# Fitting a helical minibinder to 2'-5' RNA ligase

The binding site on 2'-5' RNA ligase posed a mixed chemical problem. Its loops placed aromatic rings and prolines beside charged arginines and exposed backbone groups, while neighbouring strands offered both polar and nonpolar side chains. A binder had to cover the oily surfaces without leaving buried polar groups short of partners.

Target sequence: MRLPPRSGNQLRIGVAITVPEPYGTLLQAARARFGDPWAEYIPPHITLLGPTVIEHDDILAVDEHLEAVAQRHAPFVVSLRGTATFRPVSPVVFVQVADGVAGCEGLEGSVRSGVLAQELRFRYHPHVTVAHEVPDDQLDAAFAGMADFDASFVVDSFHSYAHGDDCVWRPARDFSLTGPLADAGVRTST

Starting minibinder, 65 residues: MFSIEELFEQLLDLVEGEEEIREEARRLMRRFREGEITWAEMREAKRERLGERFDEFSDDIDQSF

Here is the predicted structure of the unmutated complex.
């Protein structure tokens, strides 16, 4: 795991869709089972913004930005189904986002703007990691062992996360999706 | 619509300069996909032949905490 360096009063944050229960517990247990050293430090998630260093004084502006993003996006369904791997590019096995990719892409693009604008080297691929920094045989075990994983849930919020001095990523704030539905420009009353 | 081939080409686009290195990387990828070499052999060949630049960029692909 590579983290951007920080000095004493800076914070490392991330932004992600938290995988809800019961799937969160199942995916965390799977990550631990395959020997991933970060299973107890990184909750199951779909990343919207990777580790980013901010000044402590910028927390309010970041929270305002994320709240505004949430107000522009409607809830959507995500399906997690089957495994894939970034090998041979990177030694990662993950559960695929089978449905809801467009929703994840929309959120990611909005989050990675304004005060959080930054460049990506690779096109965004939403996913849930289940094995990283483990031997090849454990990557194979994760690929095969989670191949039949299947979950579906509504994404109606996302979280900012803070990286603690103990290396644990913890949810800091919840941002509810309250945006208008994409196919409806006018609310109907009854 | 995940494609490891697209991801690999994005990695190669980040390696500016030597087309010879890119061609060797594509050959290794083809051999891996066709089962001619294992992941362990691909990892060793990538480190030896393609250098640290590929390792540095490939860390970014995880897009994860």
């Amino acid at each position: 795991m590579r983290l951007p360096p920080r000095s004493g009063n800076q914070l490392r944050i991330g932004v992600a869709i938290t995988v809800p229960e019961p799937y969160g517990t199942l995916l965390q247990a799977a990550r631990a089972r395959f020997g991933d050293p970060w299973a107890e430090y990184i909750p199951p998630h779909i990343t919207l913004l990777g580790p980013t260093v901010i000044e402590h004084d910028d927390i309010l502006a970041v929270d305002e930005h994320l709240e505004a993003v949430a107000q522009r996006h409607a809830p959507f369904v995500v399906s997690l189904r089957g495994t894939a791997t970034f090998r041979p590019v990177s030694p990662v096995v993950f559960v695929q986002v089978a449905d809801g990719v467009a929703g994840c892409e929309g959120l990611e693009g909005s989050v990675r703007s304004g005060v959080l604008a930054q460049e990506l080297r690779f096109r965004y691929h939403p996913h849930v990691t289940v094995a990283h920094e483990v031997p090849d045989d454990q990557l194979d075990a994760a690929f095969a062992g989670m191949a039949d994983f299947d979950a579906s849930f509504v994404v109606d919020s996302f979280h900012s996360y803070a990286h603690g001095d103990d290396c644990v990523w913890r949810p800091a704030r919840d941002f509810s999706l309250t945006g208008p539905l994409a196919d409806a420009g006018v609310r109907t009353s009854t | 619509m995940f494609s490891i081939e697209e991801l690999f080409e994005q990695l190669l686009d980040l390696v500016e300069g030597e087309e010879e290195i890119r061609e060797e990387a594509r050959r290794l990828m083809r051999r891996f996909r066709e089962g001619e070499i294992t992941w362990a052999e691909m990892r060793e060949a990538k480190r030896e032949r393609l250098g640290e630049r590929f390792d540095e960029f490939s860390d970014d692909i995880d897009q994860s905490f």

All structures and binding effects described here were computed, and none was measured in an experiment.

In the starting model, the binder's first and fourth helices lay against target Phe86, Val89 and Phe122. Its middle helices met target Pro88, and its tail reached the strands around target His45. Each trial made one or more replacements in the baseline, meaning the best design up to that point, and was compared with it.

## Around target Phe86 and Pro88

Trial 1, M42F+I61V, gave much higher predicted affinity and became the baseline. Binder Phe42 rested on target Pro88 as the methionine had, and binder Val61 kept the isoleucine's contacts with target Phe86, Val89 and Phe122. The hydrogen bond to target His45 passed from binder Ser64 to the backbone of Phe65, while binder Lys46 and Ser58 lost bonds to the target backbone. An aromatic face may have suited the proline, and a smaller branched residue may have seated helix 4 better, but neither replacement was tested alone.

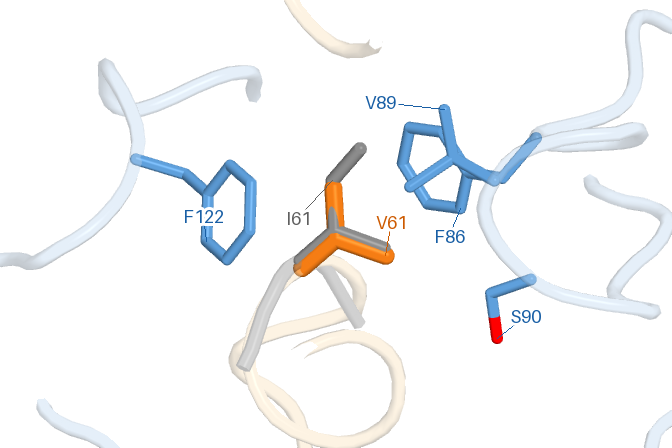
The I61V replacement, with the old side chain in gray, the new one in orange, and target Phe86, Val89, Ser90 and Phe122 in blue. Each close-up shows one of several predicted models, with close polar atoms joined by dashes; the description keeps to bonds found in a majority of the models.

Trial 2, F32Y, left predicted binding essentially unchanged, so the baseline stood. Binder Phe32 had touched target Arg87 and Pro88, whereas the tyrosine touched only Pro88. Its added hydroxyl found no hydrogen-bond partner on the target.

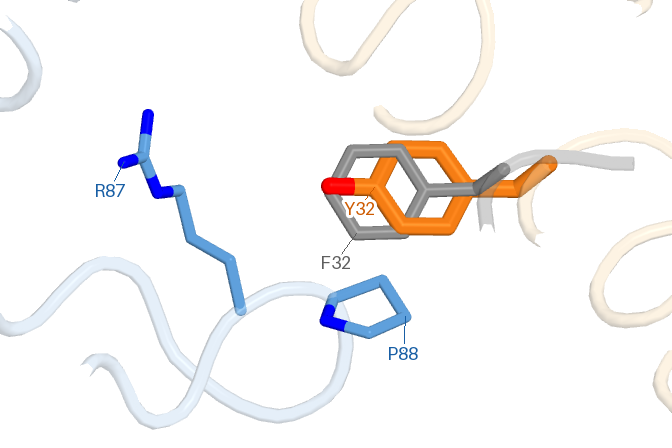
F32Y beside target Arg87 and Pro88.

## The polar rim and the binder's tail

In trial 3, E56D reduced predicted binding and was dropped. Binder Glu56 had only grazed target Arg121, and the shorter aspartate instead grazed target Arg2. Binder Leu7 and Phe57 even gained packing, so the contacts did not explain the decline.

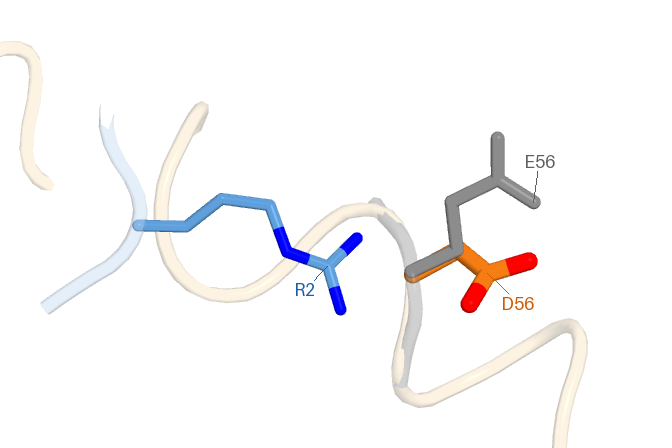
E56D with target Arg2.

S64G, in trial 4, also made a poorer predicted binder. The backbone of binder Ser64 had hydrogen-bonded to target Arg2, but glycine merely brushed target His45, Thr47 and Pro51. Binder Phe65 lost its backbone bond to target His45, although binder Ser58 gained one to target Ser90. Glycine allows many backbone conformations and may have loosened the tail.

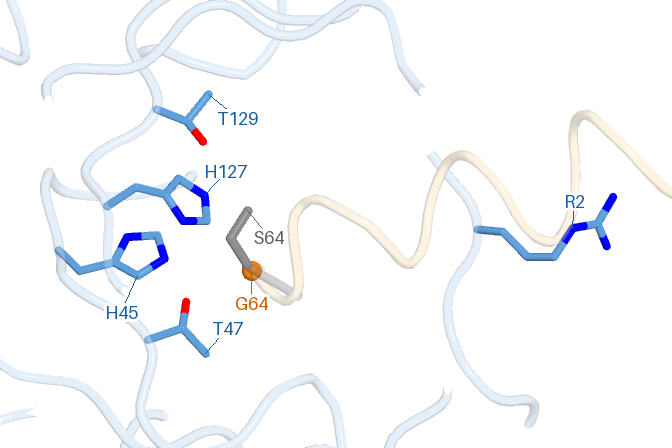
S64G among target Arg2, His45, Thr47, His127 and Thr129.

Trial 5 introduced R43H, and predicted affinity was lower. Binder Arg43 had formed a salt bridge with target Asp136, whereas histidine made no lasting contact. The hydrogen bond from binder Trp39 to that aspartate disappeared too. Histidine, shorter and mostly neutral, probably supplied neither the reach nor the charge, and arginine was kept.

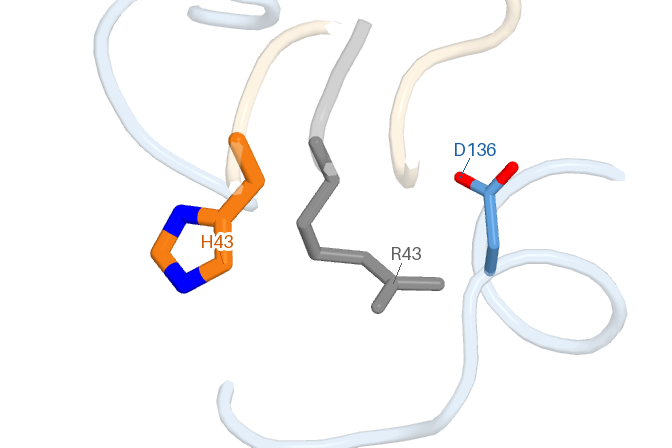
R43H and target Asp136.

## The helices facing target Phe122

Trial 6, V61L, was predicted to be damaging. Binder Leu61 retained the valine's contacts with target Phe86, Val89 and Phe122 and added Ser90, so touching more of the target was no guarantee of a better fit. The position may have preferred a compact side chain, a reading also compatible with trial 1.

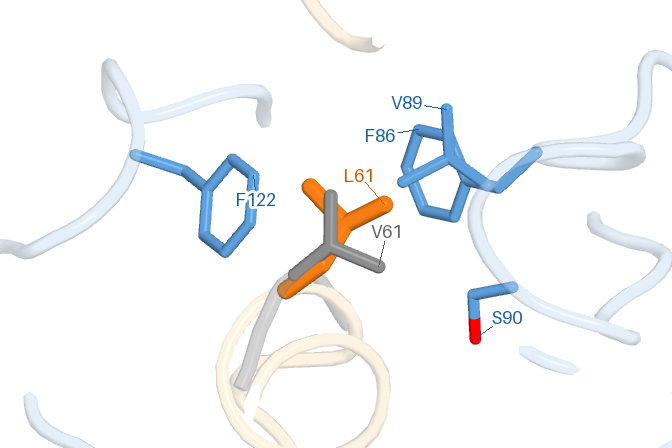
V61L amid target Phe86, Val89, Ser90 and Phe122.

With F8N+D60Y in trial 7, predicted binding was far weaker. Binder Phe8 had covered target Pro88 and Val89, while binder Asp60 had paired with target Arg121 and leaned on Phe122. The variant could not be placed reliably on the target, leaving its new contacts unknown. Removing a hydrophobic ring and a complementary charge together was a plausible cause, though their shares could not be separated.

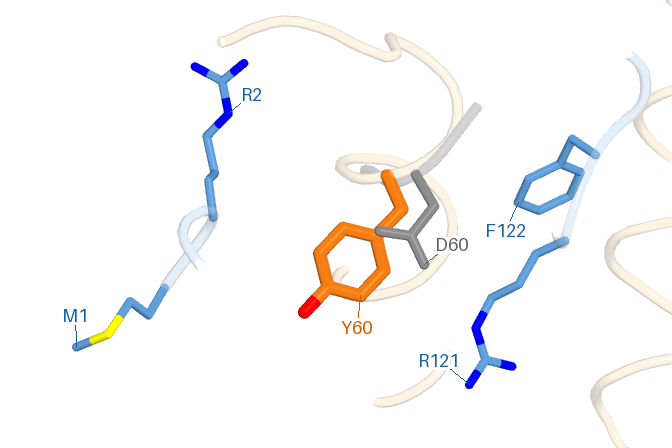
D60Y with target Met1, Arg2, Arg121 and Phe122.

Trial 8, Q10E, lowered predicted affinity. Like the glutamine, binder Glu10 lay against target Phe122 and hydrogen-bonded to the backbone of Arg123, and it added packing and a salt bridge with that arginine. These contacts did not account for the result. One possibility was that partly removing a carboxylate from water cost more than the ion pair returned.

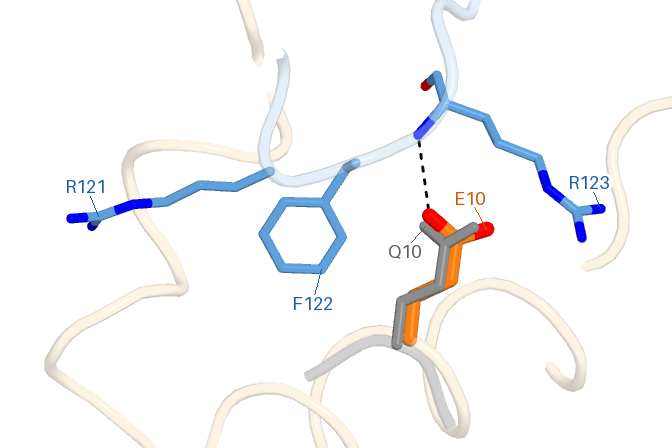
Q10E next to target Arg121, Phe122 and Arg123.

## Along the target loop from Phe86 to Pro91

In trial 9, W39S improved predicted binding and was carried forward. Binder Trp39 had spanned target Arg87, Pro88, Pro91 and Asp136, hydrogen-bonding to the last, while serine kept only Arg87 and Pro88. Its neighbours filled in: the backbone of binder Ala40 bonded to target Asp136, and binder Arg43 settled against target Pro91. In helix 1, binder Leu7 shifted from target Phe122 to Val89, which binder Phe8 released. Removing the bulky indole may have let helix 3 approach more closely.

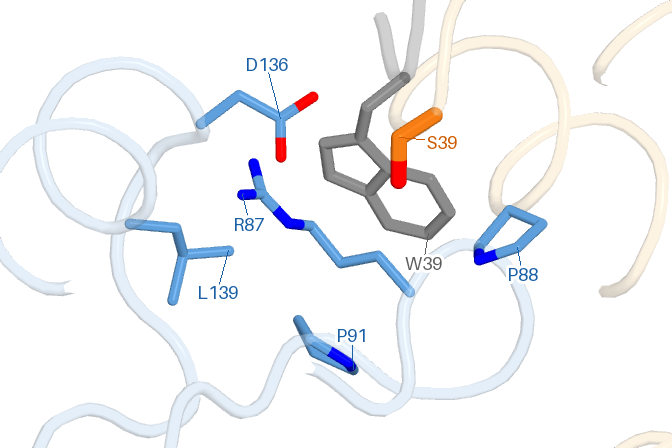
W39S with target Arg87, Pro88, Pro91, Asp136 and Leu139.

Trial 10, I4Q+L11I, produced a poorer predicted binder than this new baseline. Binder Gln4 exchanged the isoleucine's packing against target Phe86 and Val89 for hydrogen bonds to the backbone of Thr85 and Arg87. Binder Ile11 kept target Phe122 and added Val89, while binder Asp59 came near the like charge of target Glu133. Trading nonpolar burial for bonds that compete with water may have hurt, but neither replacement was isolated.

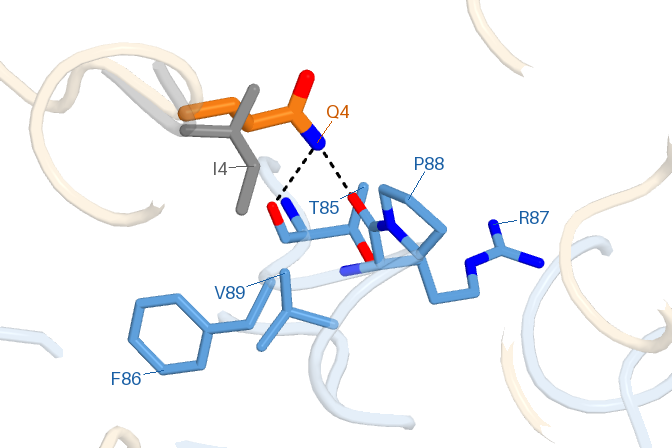
I4Q alongside target Thr85, Phe86, Arg87, Pro88 and Val89.

M29R, in trial 11, was predicted to be advantageous and joined the baseline. Binder Met29 had touched target Pro88, yet the arginine had no stable target partner. Elsewhere, binder Leu7 gained target Phe122, binder Leu11 gained target Val89, and binder Arg43 bonded to the backbone of target Pro88, while binder Lys46 lost a bond to the backbone of target Val89. The benefit therefore seemed indirect, perhaps arising from a small adjustment of the helices.

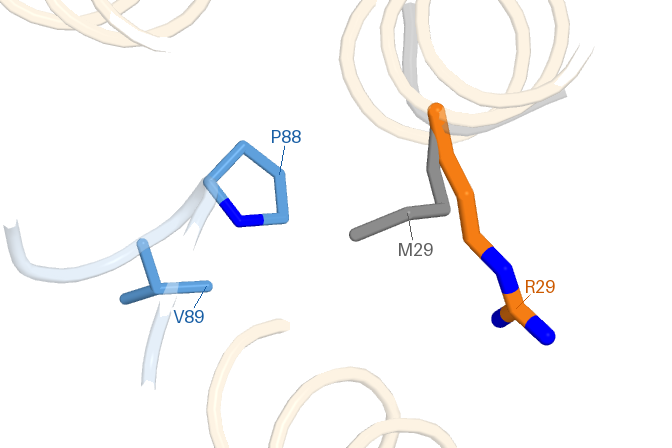
M29R with target Pro88 and Val89.

Trial 12 combined F32Y+D60E, which was predicted to be tolerated but was not adopted. Binder Tyr32 stayed on target Pro88, and binder Glu60 preserved the aspartate's salt bridge with target Arg121 and its contact with Phe122. Both positions kept their chemical roles, although a neutral pair can conceal opposing effects.

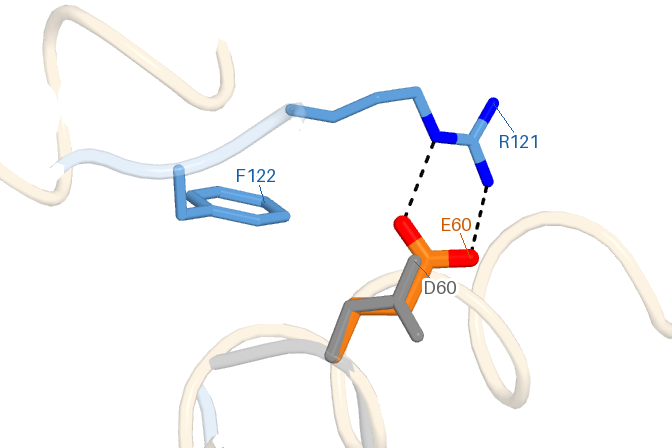
D60E beside target Arg121 and Phe122.

## The binder's chain ends and aromatic contacts

Predicted binding was weaker with M1S in trial 13. Binder Met1 had made only glancing contact with target Gln96, and serine made no consistent contact at all. So small a difference offered little explanation, and methionine stayed.

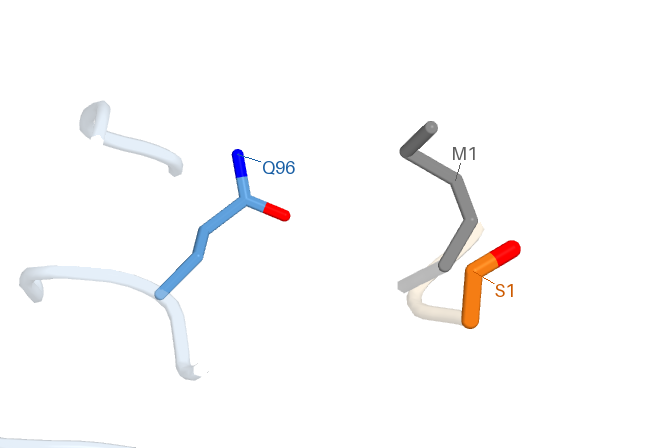
M1S and target Gln96.

Trial 14 applied F32Y alone, and predicted affinity was much lower. The ring still met target Pro88, but binder Arg43 lost its bond to the Pro88 backbone and its contact with target Val89. Binder Glu56 also lost a salt bridge to target Arg121, while binder Ile4 and Lys46 gained contacts. Since tyrosine had been tolerated on an earlier baseline, and on this one alongside D60E, its effect apparently depended on the surrounding sequence. Its own contact did not reveal why.

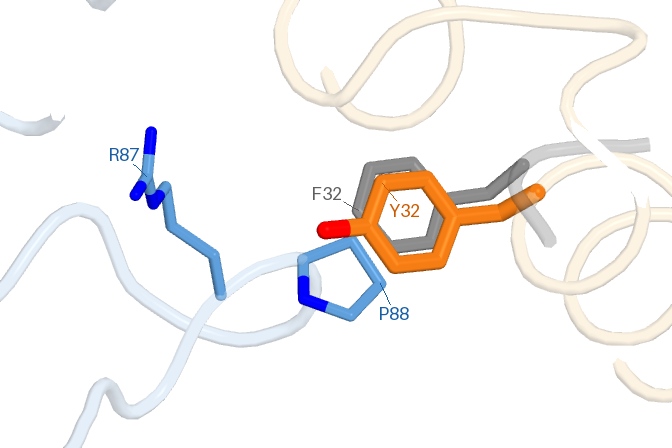
F32Y with target Arg87 and Pro88.

In trial 15, F2V reduced predicted binding. Binder Phe2 had nestled among target Phe86, Phe94 and His125, whereas valine touched only Arg123. Binder Gln10 lost its bond to the target backbone, and binder Leu7 and Leu11 came away from target Val89. The large ring probably helped position helix 1 by joining the target's aromatic cluster.

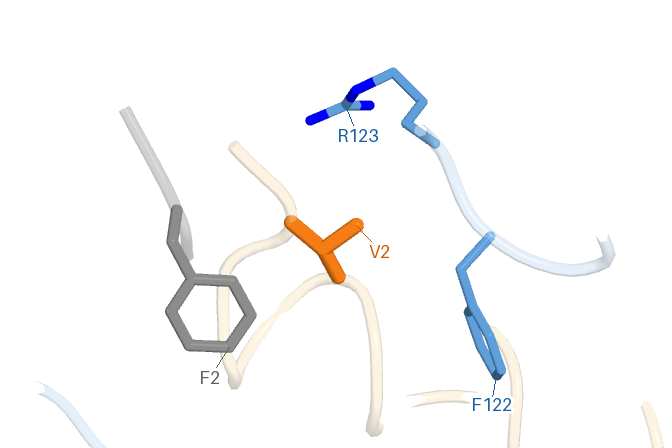
F2V near target Phe122 and Arg123, with the old binder laid onto the new pose.

Trial 16, F2V+E9D, gave a far poorer predicted binder. Binder Val2 again left the aromatic cluster for target Arg123, and binder Gln10, Leu11 and Leu14 lost contacts. Neither acid at binder position 9 engaged the target steadily. Aspartate favors helices less than glutamate does, which might explain why the pair fared worse than F2V alone.

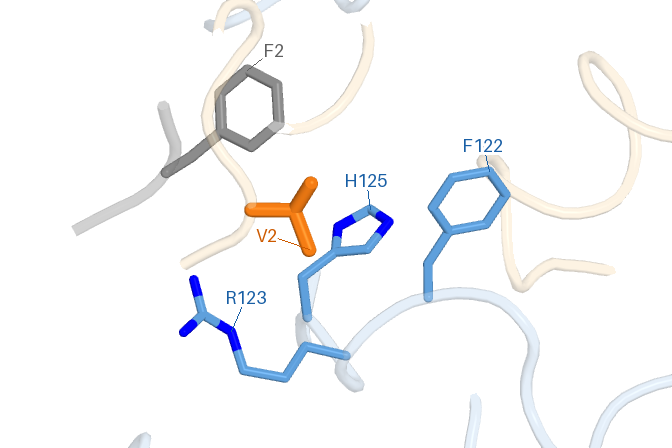
F2V with target Phe122, Arg123 and His125, the old binder superimposed on the new pose.

A45G+S64G, in trial 17, was predicted to be severely damaging. Binder Ser64 had hydrogen-bonded to target His45 in this baseline, while glycine only skimmed that residue and others nearby. Binder position 45 had no persistent target contact in either form. Binder Leu7, Leu11 and Leu14 lost packing, although Phe57 and Gln63 gained some. A glycine within helix 3 may have destabilized the fold and compounded the effect of a looser tail.

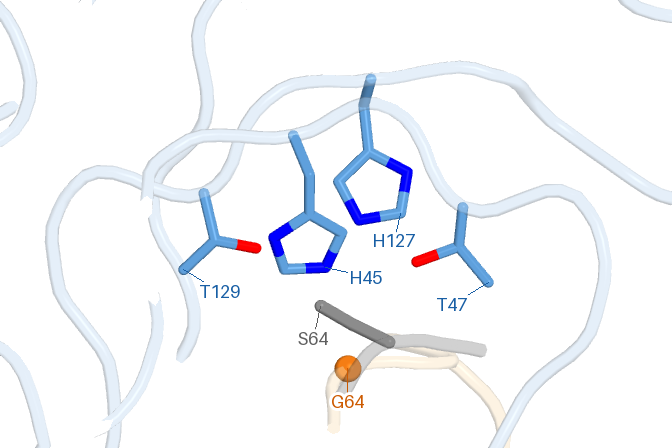
S64G among target His45, Thr47, His127 and Thr129.

Trial 18, F2V+F57Y, greatly reduced predicted binding. Of the aromatic cluster, binder Val2 retained only target His125. Binder Tyr57 kept target Arg121 but lost the phenylalanine's contact with Phe122, and binder Leu7 and Leu11 also shed packing. New hydrogen bonds from binder Lys46 and Gln63 apparently could not offset the lost nonpolar contact, though F57Y was never examined alone.

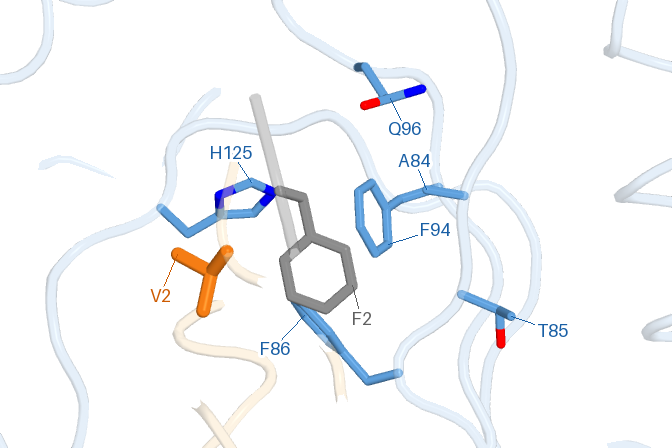
F2V with target Ala84, Thr85, Phe86, Phe94, Gln96 and His125.

## The interface as a whole

The best design was the baseline established in trial 11, carrying M29R+W39S+M42F+I61V. Its predicted affinity was much higher than that of the starting design, and its interface was modelled with confidence.

Final sequence: MFSIEELFEQLLDLVEGEEEIREEARRLRRRFREGEITSAEFREAKRERLGERFDEFSDDVDQSF

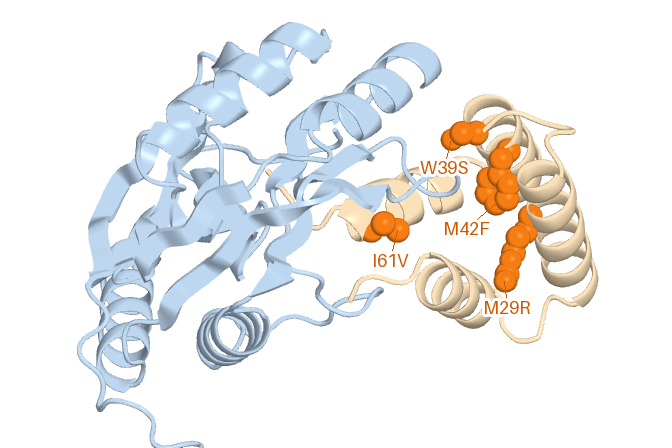
The whole final complex, with the target in pale blue, the binder in pale orange and the side chains that differ from the start as orange spheres.

The predictions favored a nonpolar centre. Binder Phe2 sat in the aromatic cluster of target Phe86, Phe94 and His125, while binder Ile4, Leu7, Leu11, Leu14, Phe57 and a compact Val61 together covered target Phe86, Val89 and Phe122. Around target Pro88, the favored binder had phenylalanines at 32 and 42, a small serine at 39 and a long, charged arginine at 43. Arginine was also preferred to methionine at binder position 29, despite lacking a steady target contact.

Polar contacts framed this centre. Binder Glu56 and Asp60 paired with target Arg121, and binder Glu6 and the neutral Gln10 engaged target Arg123. Binder Asp62, Gln63 and Ser64 hydrogen-bonded to the target's strands, and binder Phe65 filled a pocket that included target Tyr161 and Trp169. Binder positions 6, 7, 14, 62, 63 and 65 were never varied, so their roles rested on modelled contacts alone.

The predictions disfavored valine at binder position 2, glycine at 64, leucine at 61, histidine at 43, glutamate at 10, aspartate at 56 and serine at 1. Tyrosine at 32 was neutral at best, and replacing Phe8 and Asp60 together was strongly disfavored. Overall, they favored keeping the nonpolar packing and the tail's hydrogen bonds intact, and an extra polar contact did not by itself make a better predicted binder.